The nanobody in these trials covers a surface made mostly of β-strands on a putative SPP1-family phage head-tail adaptor, where charged side chains lie among hydrophobic ones. All the structures and binding effects described here are computed, and none has been measured.

Target sequence: MPKKQTNNLRWKALLVVLTSDVDENDRPTIIRTFKRDIYFQDIGTTAQEKYLSLQAKTDVVRRIKVRWDKTITEKDNGIRIDGVDFNITRIYTDTEKREMELSLAYVN

Starting nanobody: DVQLQESGGGLVQAGGSLRLSCAASGSVSSFEQMGWWRQAPGKEREFVARITKRGRTKLADSVKGRFTISIDSAENTLALQMNRLKPEDTAVYYCFAFLRDAYWGQGTQVTVSS

Modelled complex:
């Protein structure tokens, strides 16, 4: 019989949709629209991932594992954790486990 | 710290109208967005409508032309005007506010009889 994993702690984040808009001075801005709760496991960043993000001038600060949802893209979505917004800079998909890994950087 | 309270739900015949209101413990103008979601028995909670701080609205396709979302700054409330109600609109309607986190009211029942 396969073992059931029951102690996997999952934290809550907010999945948002990024939409282009303008502010009160007609300057470009991004509206973040709530889509749904998303549950994650923090999996940290590798030294290589940190190095590559510095080369691209994006500072990846978190990597999270979430359930597979192919509608999530770097272009259209962001993640909010404890009131802090993140851009998704990279997605790795594990189709066998039906999971995704999202690399997150602070919104500048 | 954010508290939301819905009102205005009830039983109505198909074709009728209802107006839902949501009072917030803080100023309704301070949220990035406010909106309405609904959940029918045995179904997932679904988006109905939202309004942004600058007054831009979005409605679900299933309610466009029938529902209107607005903010009443004088009353400090969010409203959902529901016209031409159908039995498939029967659900618990939740007020929603988006700021640092997502905040939800306890819900108000809307029942549309055929």

Residues are numbered sequentially along each chain, not by an antibody scheme. Swaps are always in the binder, and target residues are identified as such. Each trial alters the baseline, the best design so far, and is compared with it.

What does A102L do in CDR3, where alanine rests against the target's F34? Predicted affinity falls sharply, and the variant cannot be placed reliably on the target. Leucine would seem a natural partner for an aromatic ring, and the contacts do not explain the loss.

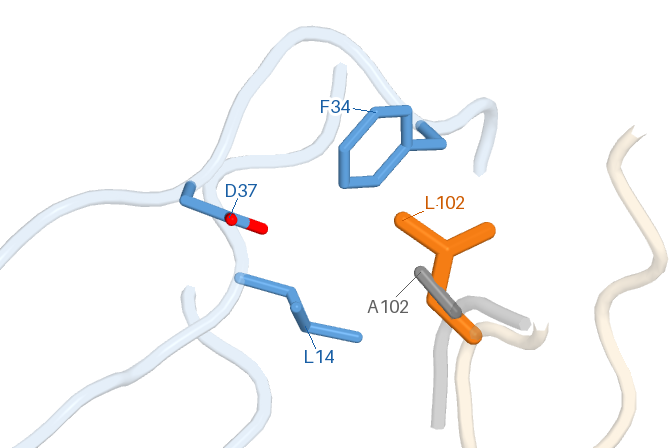
A102L overlaid on the baseline pose near target L14, F34 and D37, with the old side chain gray, the new one orange and target residues blue. Only one of the repeated predictions is pictured each time, with dashes for its possible hydrogen bonds; the description keeps to bonds found in a majority of the models.

How does E32Q+F98E fare? E32 in CDR1 forms a salt bridge with target R80, while F98 in CDR3 lies against target L14, V16, F34 and R80. Predicted affinity falls steeply, leaving no dependable pose. Neutralizing the salt bridge or bringing a charge into a largely hydrophobic patch could each be responsible.

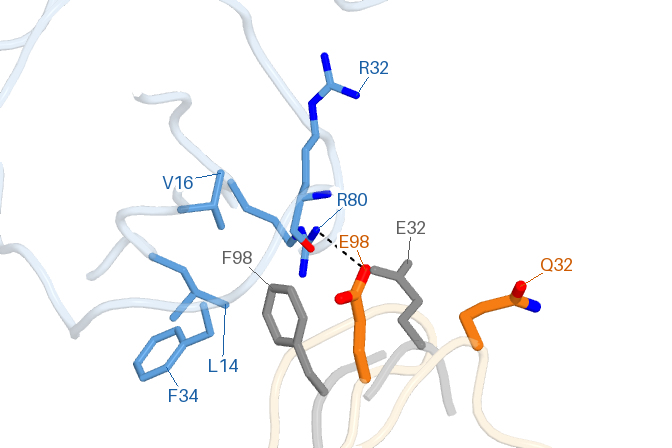
E32Q+F98E beside target L14, V16, R32, F34 and R80.

R56 in CDR2 lies against target D21 and pairs with its charge. What follows from R56H? There is a large fall in predicted affinity, and the binding position becomes uncertain. Histidine is shorter and mostly neutral, so it probably cannot maintain the salt bridge.

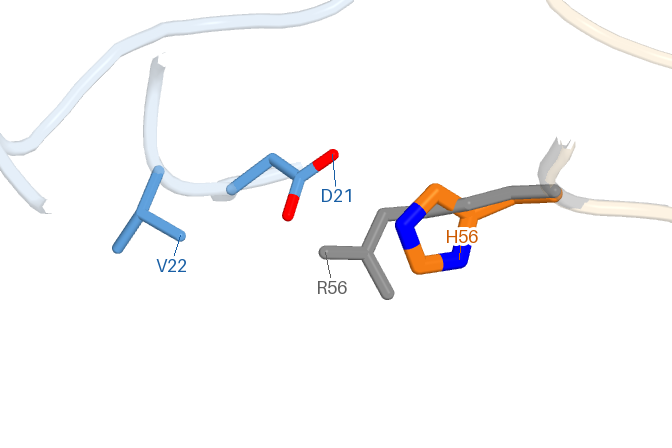
R56H overlaid on the baseline pose near target D21 and V22.

What about R56A+D101M, which changes the partner of target D21 and the CDR3 aspartate that pairs with target K12? Predicted affinity falls a long way, with no trustworthy complex. Neither new side chain can form a salt bridge, a plausible cause, although their separate costs are unknown.

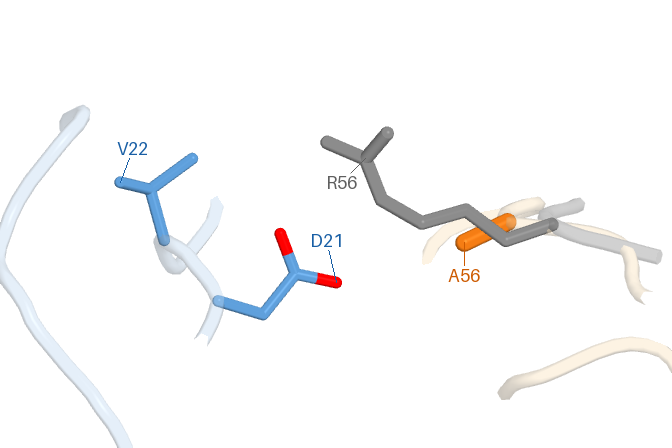
R56A near target D21 and V22.

What happens with R56Q+F96R, given that R56 pairs with target D21 and F96 in CDR3 touches target F34? The result is a steep fall in predicted affinity and an unsettled pose. Glutamine can hydrogen-bond but lacks the charge to match aspartate, while arginine may be awkward to bury beside the target's ring.

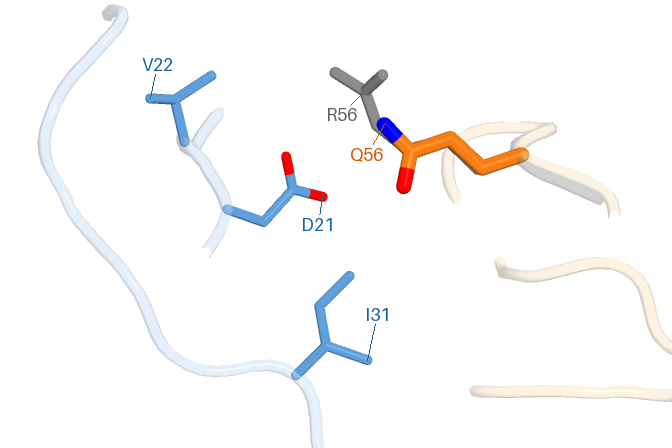
R56Q overlaid on the baseline pose near target D21, V22 and I31.

R54 in CDR2 pairs with target D21 and hydrogen-bonds to the backbone of target V22, F98 covers the hydrophobic patch, and D101 pairs with target K12. How does R54T+F98K+D101N compare? Predicted affinity falls heavily, and no clear pose emerges. Charge pairing is removed and a lysine is brought near target R80, but no single swap can be blamed.

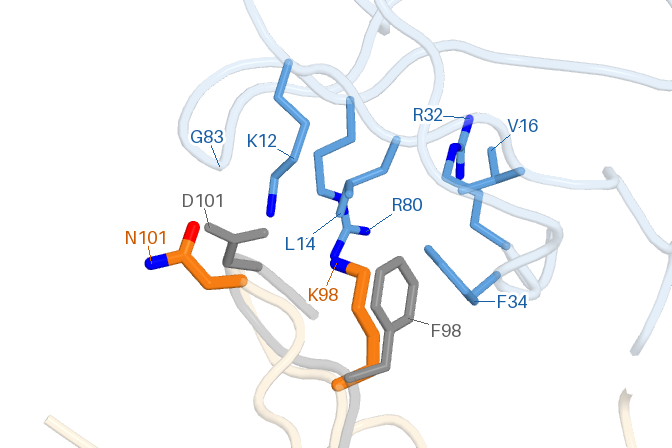
F98K+D101N overlaid on the baseline pose near target K12, L14, F34 and R80.

What does F98Y do, adding a hydroxyl to the ring that meets target L14, V16, F34 and R80? Predicted affinity falls sharply, and the model no longer settles on an arrangement. The hydroxyl may be hard to accommodate here, since burying a polar group without a hydrogen-bond partner is costly.

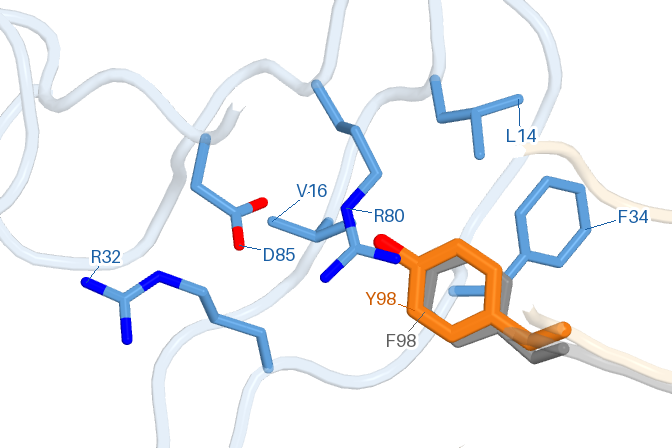
F98Y among target L14, V16, R32, F34, R80 and D85.

How does R56K+F98M+A102K turn out, altering the partner of target D21 along with residues that touch target F34? Predicted affinity falls far below the baseline, without a credible pose. Methionine remains hydrophobic, but lysine at 102 puts a charge beside the target's ring. That may hurt, though the effects cannot be separated.

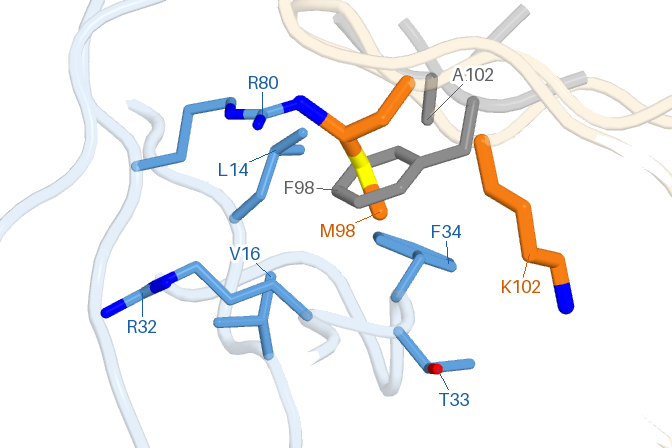
F98M+A102K near target L14, V16, F34 and R80.

What does R56K do alone, keeping a positive charge opposite target D21? Predicted affinity again falls steeply, and the placement is unreliable. Charge alone seems insufficient: arginine's longer reach and flat guanidinium group, which can engage both carboxylate oxygens, may be what this site needs.

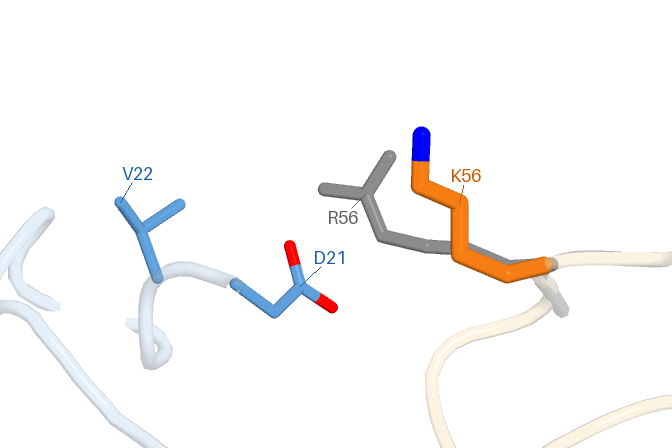
R56K overlaid on the baseline pose near target D21 and V22.

Q33 in CDR1 hydrogen-bonds to the backbone of target R32 and touches target T33, while R56 and A102 meet target D21 and F34. What comes of Q33R+R56K+A102V? A large fall in predicted affinity follows, with no convincing complex. R56K was enough to do that alone, so little can be learned about the other swaps.

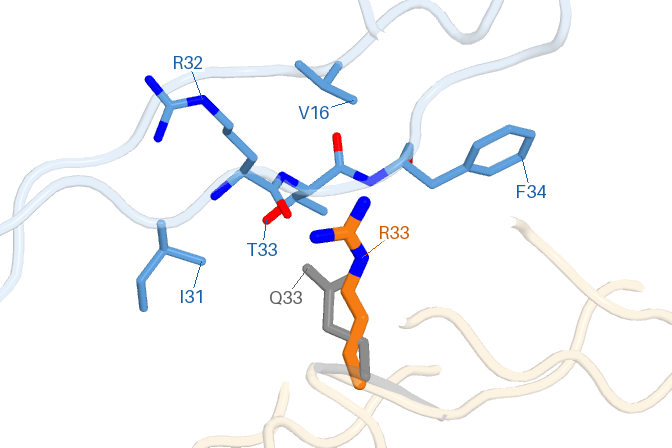
Q33R overlaid on the baseline pose near target I31, R32, T33 and F34.

What if F98L+A102I places branched aliphatic side chains at the hydrophobic patch, where both old residues touch target F34? Predicted affinity falls by a wide margin, and the pose is left in doubt. Both swaps preserve hydrophobic character, and the contacts offer no clear explanation.

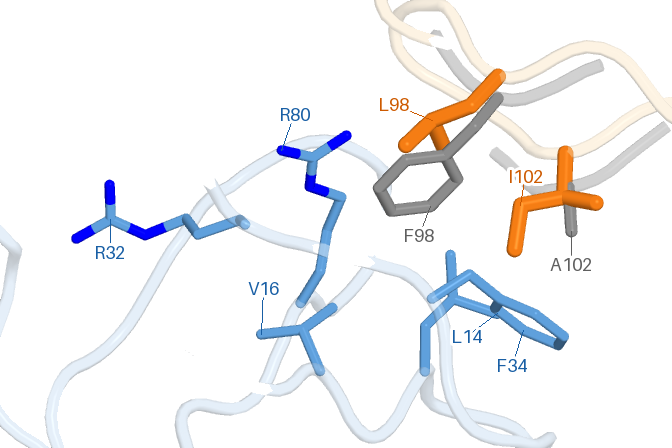
F98L+A102I overlaid on the baseline pose near target L14, V16, F34 and R80.

How does Q33N+K58L fare? Q33 bonds to the backbone of target R32 and touches target T33, whereas K58 in CDR2 has no steady contact. Predicted affinity rises, and this becomes the baseline. N33 keeps the backbone bond with a shorter side chain, and L58 just grazes target T33. Binder R50 now lies against target T33 and hydrogen-bonds to it, and framework W37 reaches target K35, although binder R54 loses its salt bridge with target D21. The interface may have settled into a better fit, but neither swap can be credited alone.

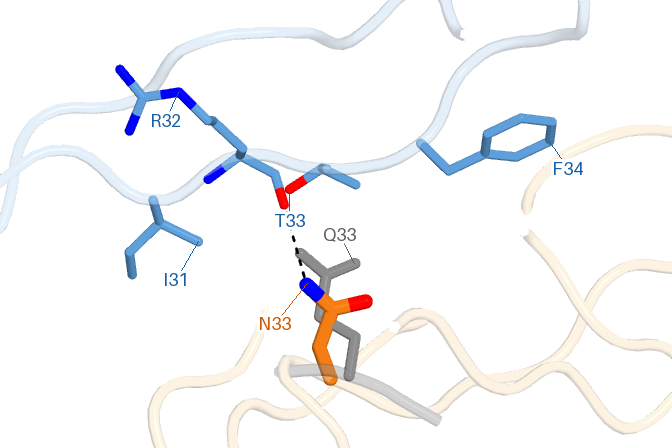
Q33N beside target I31, R32, T33 and F34.

R54 now touches target D23 and E24, pairing with the latter, and still bonds to the backbone of target V22. F98 remains on the hydrophobic patch. What does R54E+F98D do? Predicted affinity falls sharply, and no stable placement is found. Glutamate probably repels its acidic neighbors, and aspartate is a poor match for nonpolar surface.

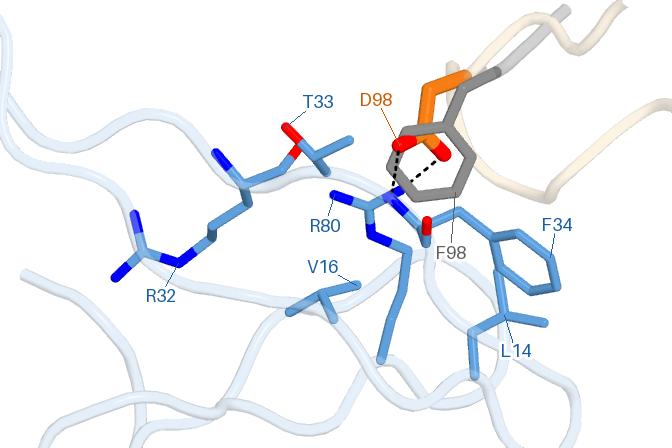
F98D near target L14, V16, F34 and R80.

What is the effect of T52D+F98Y+L99Q? T52 in CDR2 touches target I31, F98 sits on the patch, and the backbone of L99 bonds to target R80. Predicted affinity falls greatly, with the pose unresolved. F98Y was already damaging on the earlier baseline, and an aspartate against isoleucine may add to the cost.

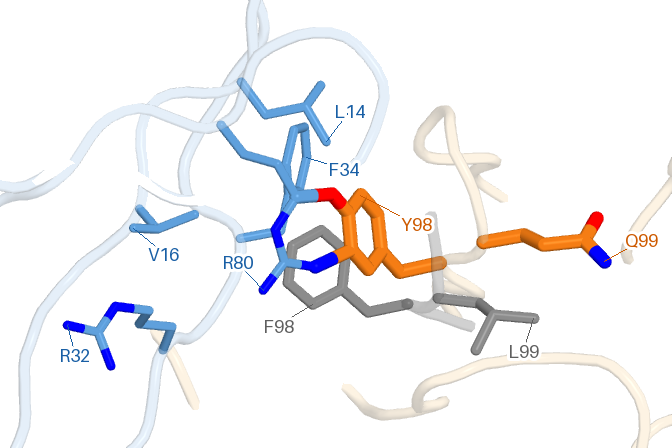
F98Y+L99Q near target L14, V16, R32, F34 and R80.

What does A102I do on this baseline, where alanine still touches target F34? Predicted affinity rises, and the swap is carried forward. Isoleucine keeps that contact, probably offering the ring more nonpolar surface. Its contrast with leucine in the first trial could reflect branching close to the backbone, but the baselines also differ.

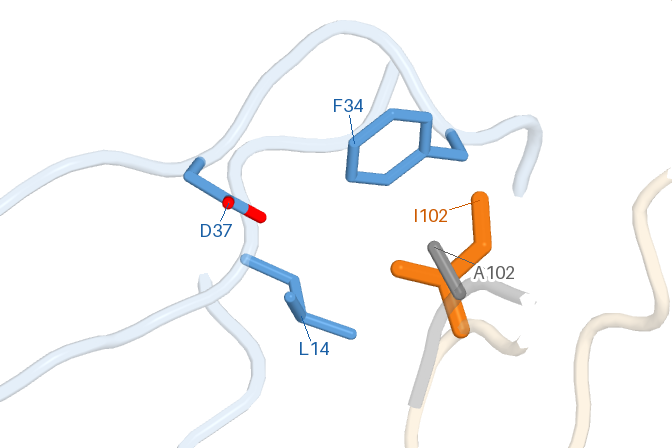
A102I beside target L14, F34 and D37.

How about L99G+I102P, where L99 bonds through its backbone to target R80 and I102 rests on target F34? Predicted affinity is essentially unchanged, so the baseline stays. Glycine preserves the backbone bond, and proline touches target L14 and F34. Binder F96 gains contact with target F34, and the backbone of binder R100 bonds to target R80. The leucine side chain at 99 appears dispensable, at least in this pairing.

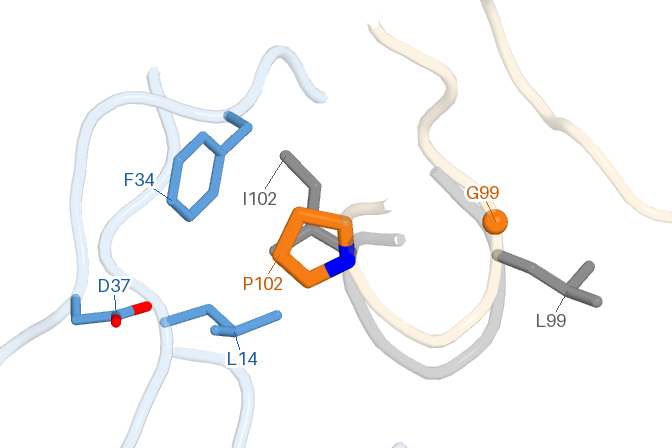
L99G+I102P near target L14, F34 and D37.

S30 in CDR1 has no steady contact, F98 now lies against target L14, V16, R32 and R80, and R100 in CDR3 touches target G83. What results from S30R+F98L+R100N? Predicted affinity rises, making this the baseline. R30 finds no lasting partner, L98 only brushes target L14, R32 and R80, and N100 makes a backbone-to-backbone hydrogen bond with target G83. That bond may help, though no swap is isolated. F98L and A102I, costly together in the starting design, are now both present, so their effect seems to depend on the surrounding sequence.

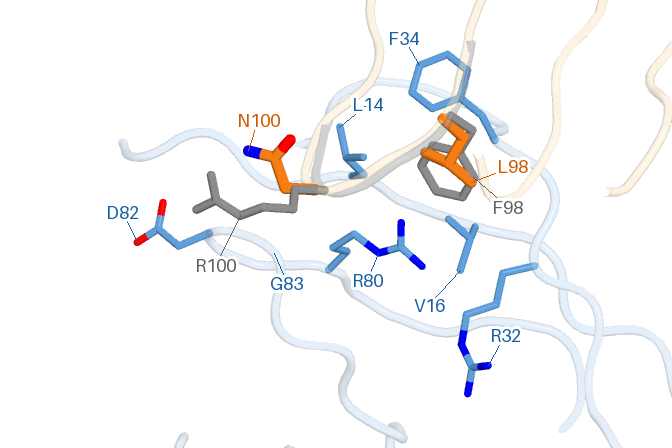
F98L+R100N near target L14, R32, R80 and G83.

What does E32N+L98F+I102L do? E32 pairs with target R80, L98 lightly meets the patch, and I102 lies against target L14 and F34. Predicted affinity falls steeply, and the binder has no well-defined position. Phenylalanine at 98 served earlier baselines, so the likelier causes are the loss of E32's charge and leucine at 102, which was also costly in the first trial.

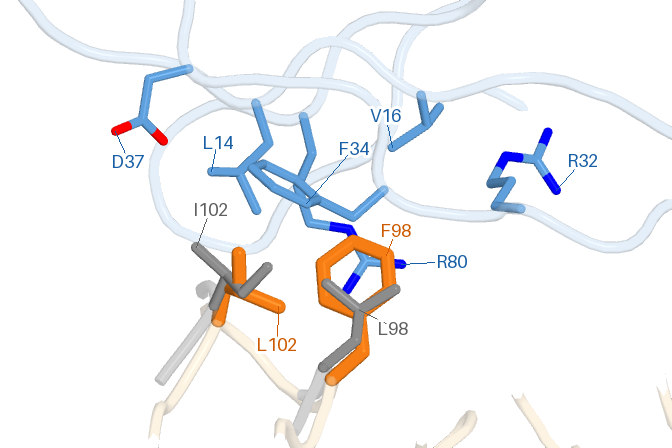
L98F+I102L near target L14, V16, F34 and R80.

How does E32S+R50F compare, replacing the partner of target R80 and the CDR2 arginine that touches and hydrogen-bonds to target T33? Predicted affinity falls sharply, although a pose is still obtained. S32 makes only slight contact with target R80, and F50 lies against target I31 and T33 without the hydrogen bond. The added packing apparently cannot repay the lost polar interactions.

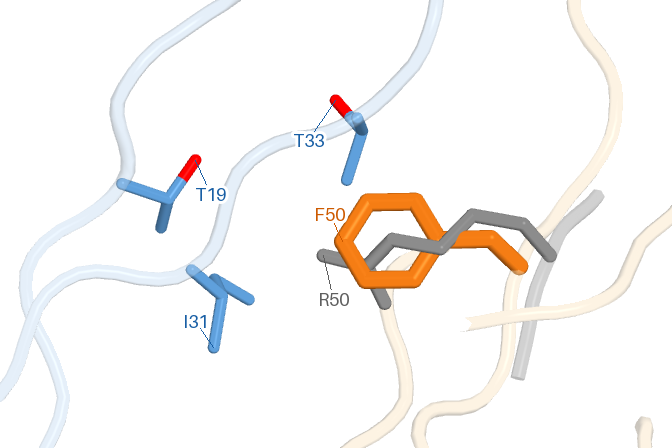
R50F beside target T19, I31 and T33.

The best design overall carries S30R+Q33N+K58L+F98L+R100N+A102I. Its predicted affinity is far above that of the starting nanobody, and its interface is modelled with confidence.

Final nanobody: DVQLQESGGGLVQAGGSLRLSCAASGSVSRFENMGWWRQAPGKEREFVARITKRGRTLLADSVKGRFTISIDSAENTLALQMNRLKPEDTAVYYCFALLNDIYWGQGTQVTVSS

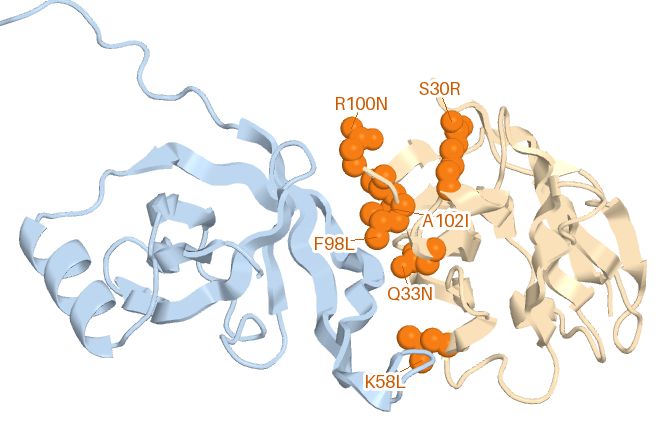
The whole final complex, with the target pale blue, the binder pale orange and side chains that differ from the start as orange spheres.

The predictions favor a binder that covers target F34 with nonpolar side chains, supplied here by framework W37 and W104 and by I102, which also reaches target L14. Around this patch they favor matched charges: arginine at binder position 56 for target D21, and glutamate at 32 for target R80, though that glutamate was never changed alone. Hydrogen bonds complete the modelled interface, from binder N33 to the backbone of target R32, from binder R50 to target T33, and from the binder's backbone at 99 and 100 to target R80 and G83. Binder T52 and R54 add contact with target I31 and D23.

The predictions argue against replacing R56, even with lysine, and against tyrosine at 98 or leucine at 102. Charged residues at 98 and an acid at 54 also look unfavorable, although these appeared only alongside other swaps. Position 98 seems to suit phenylalanine or, in the right setting, leucine, so a hydrophobic swap is best judged together with the sequence around it.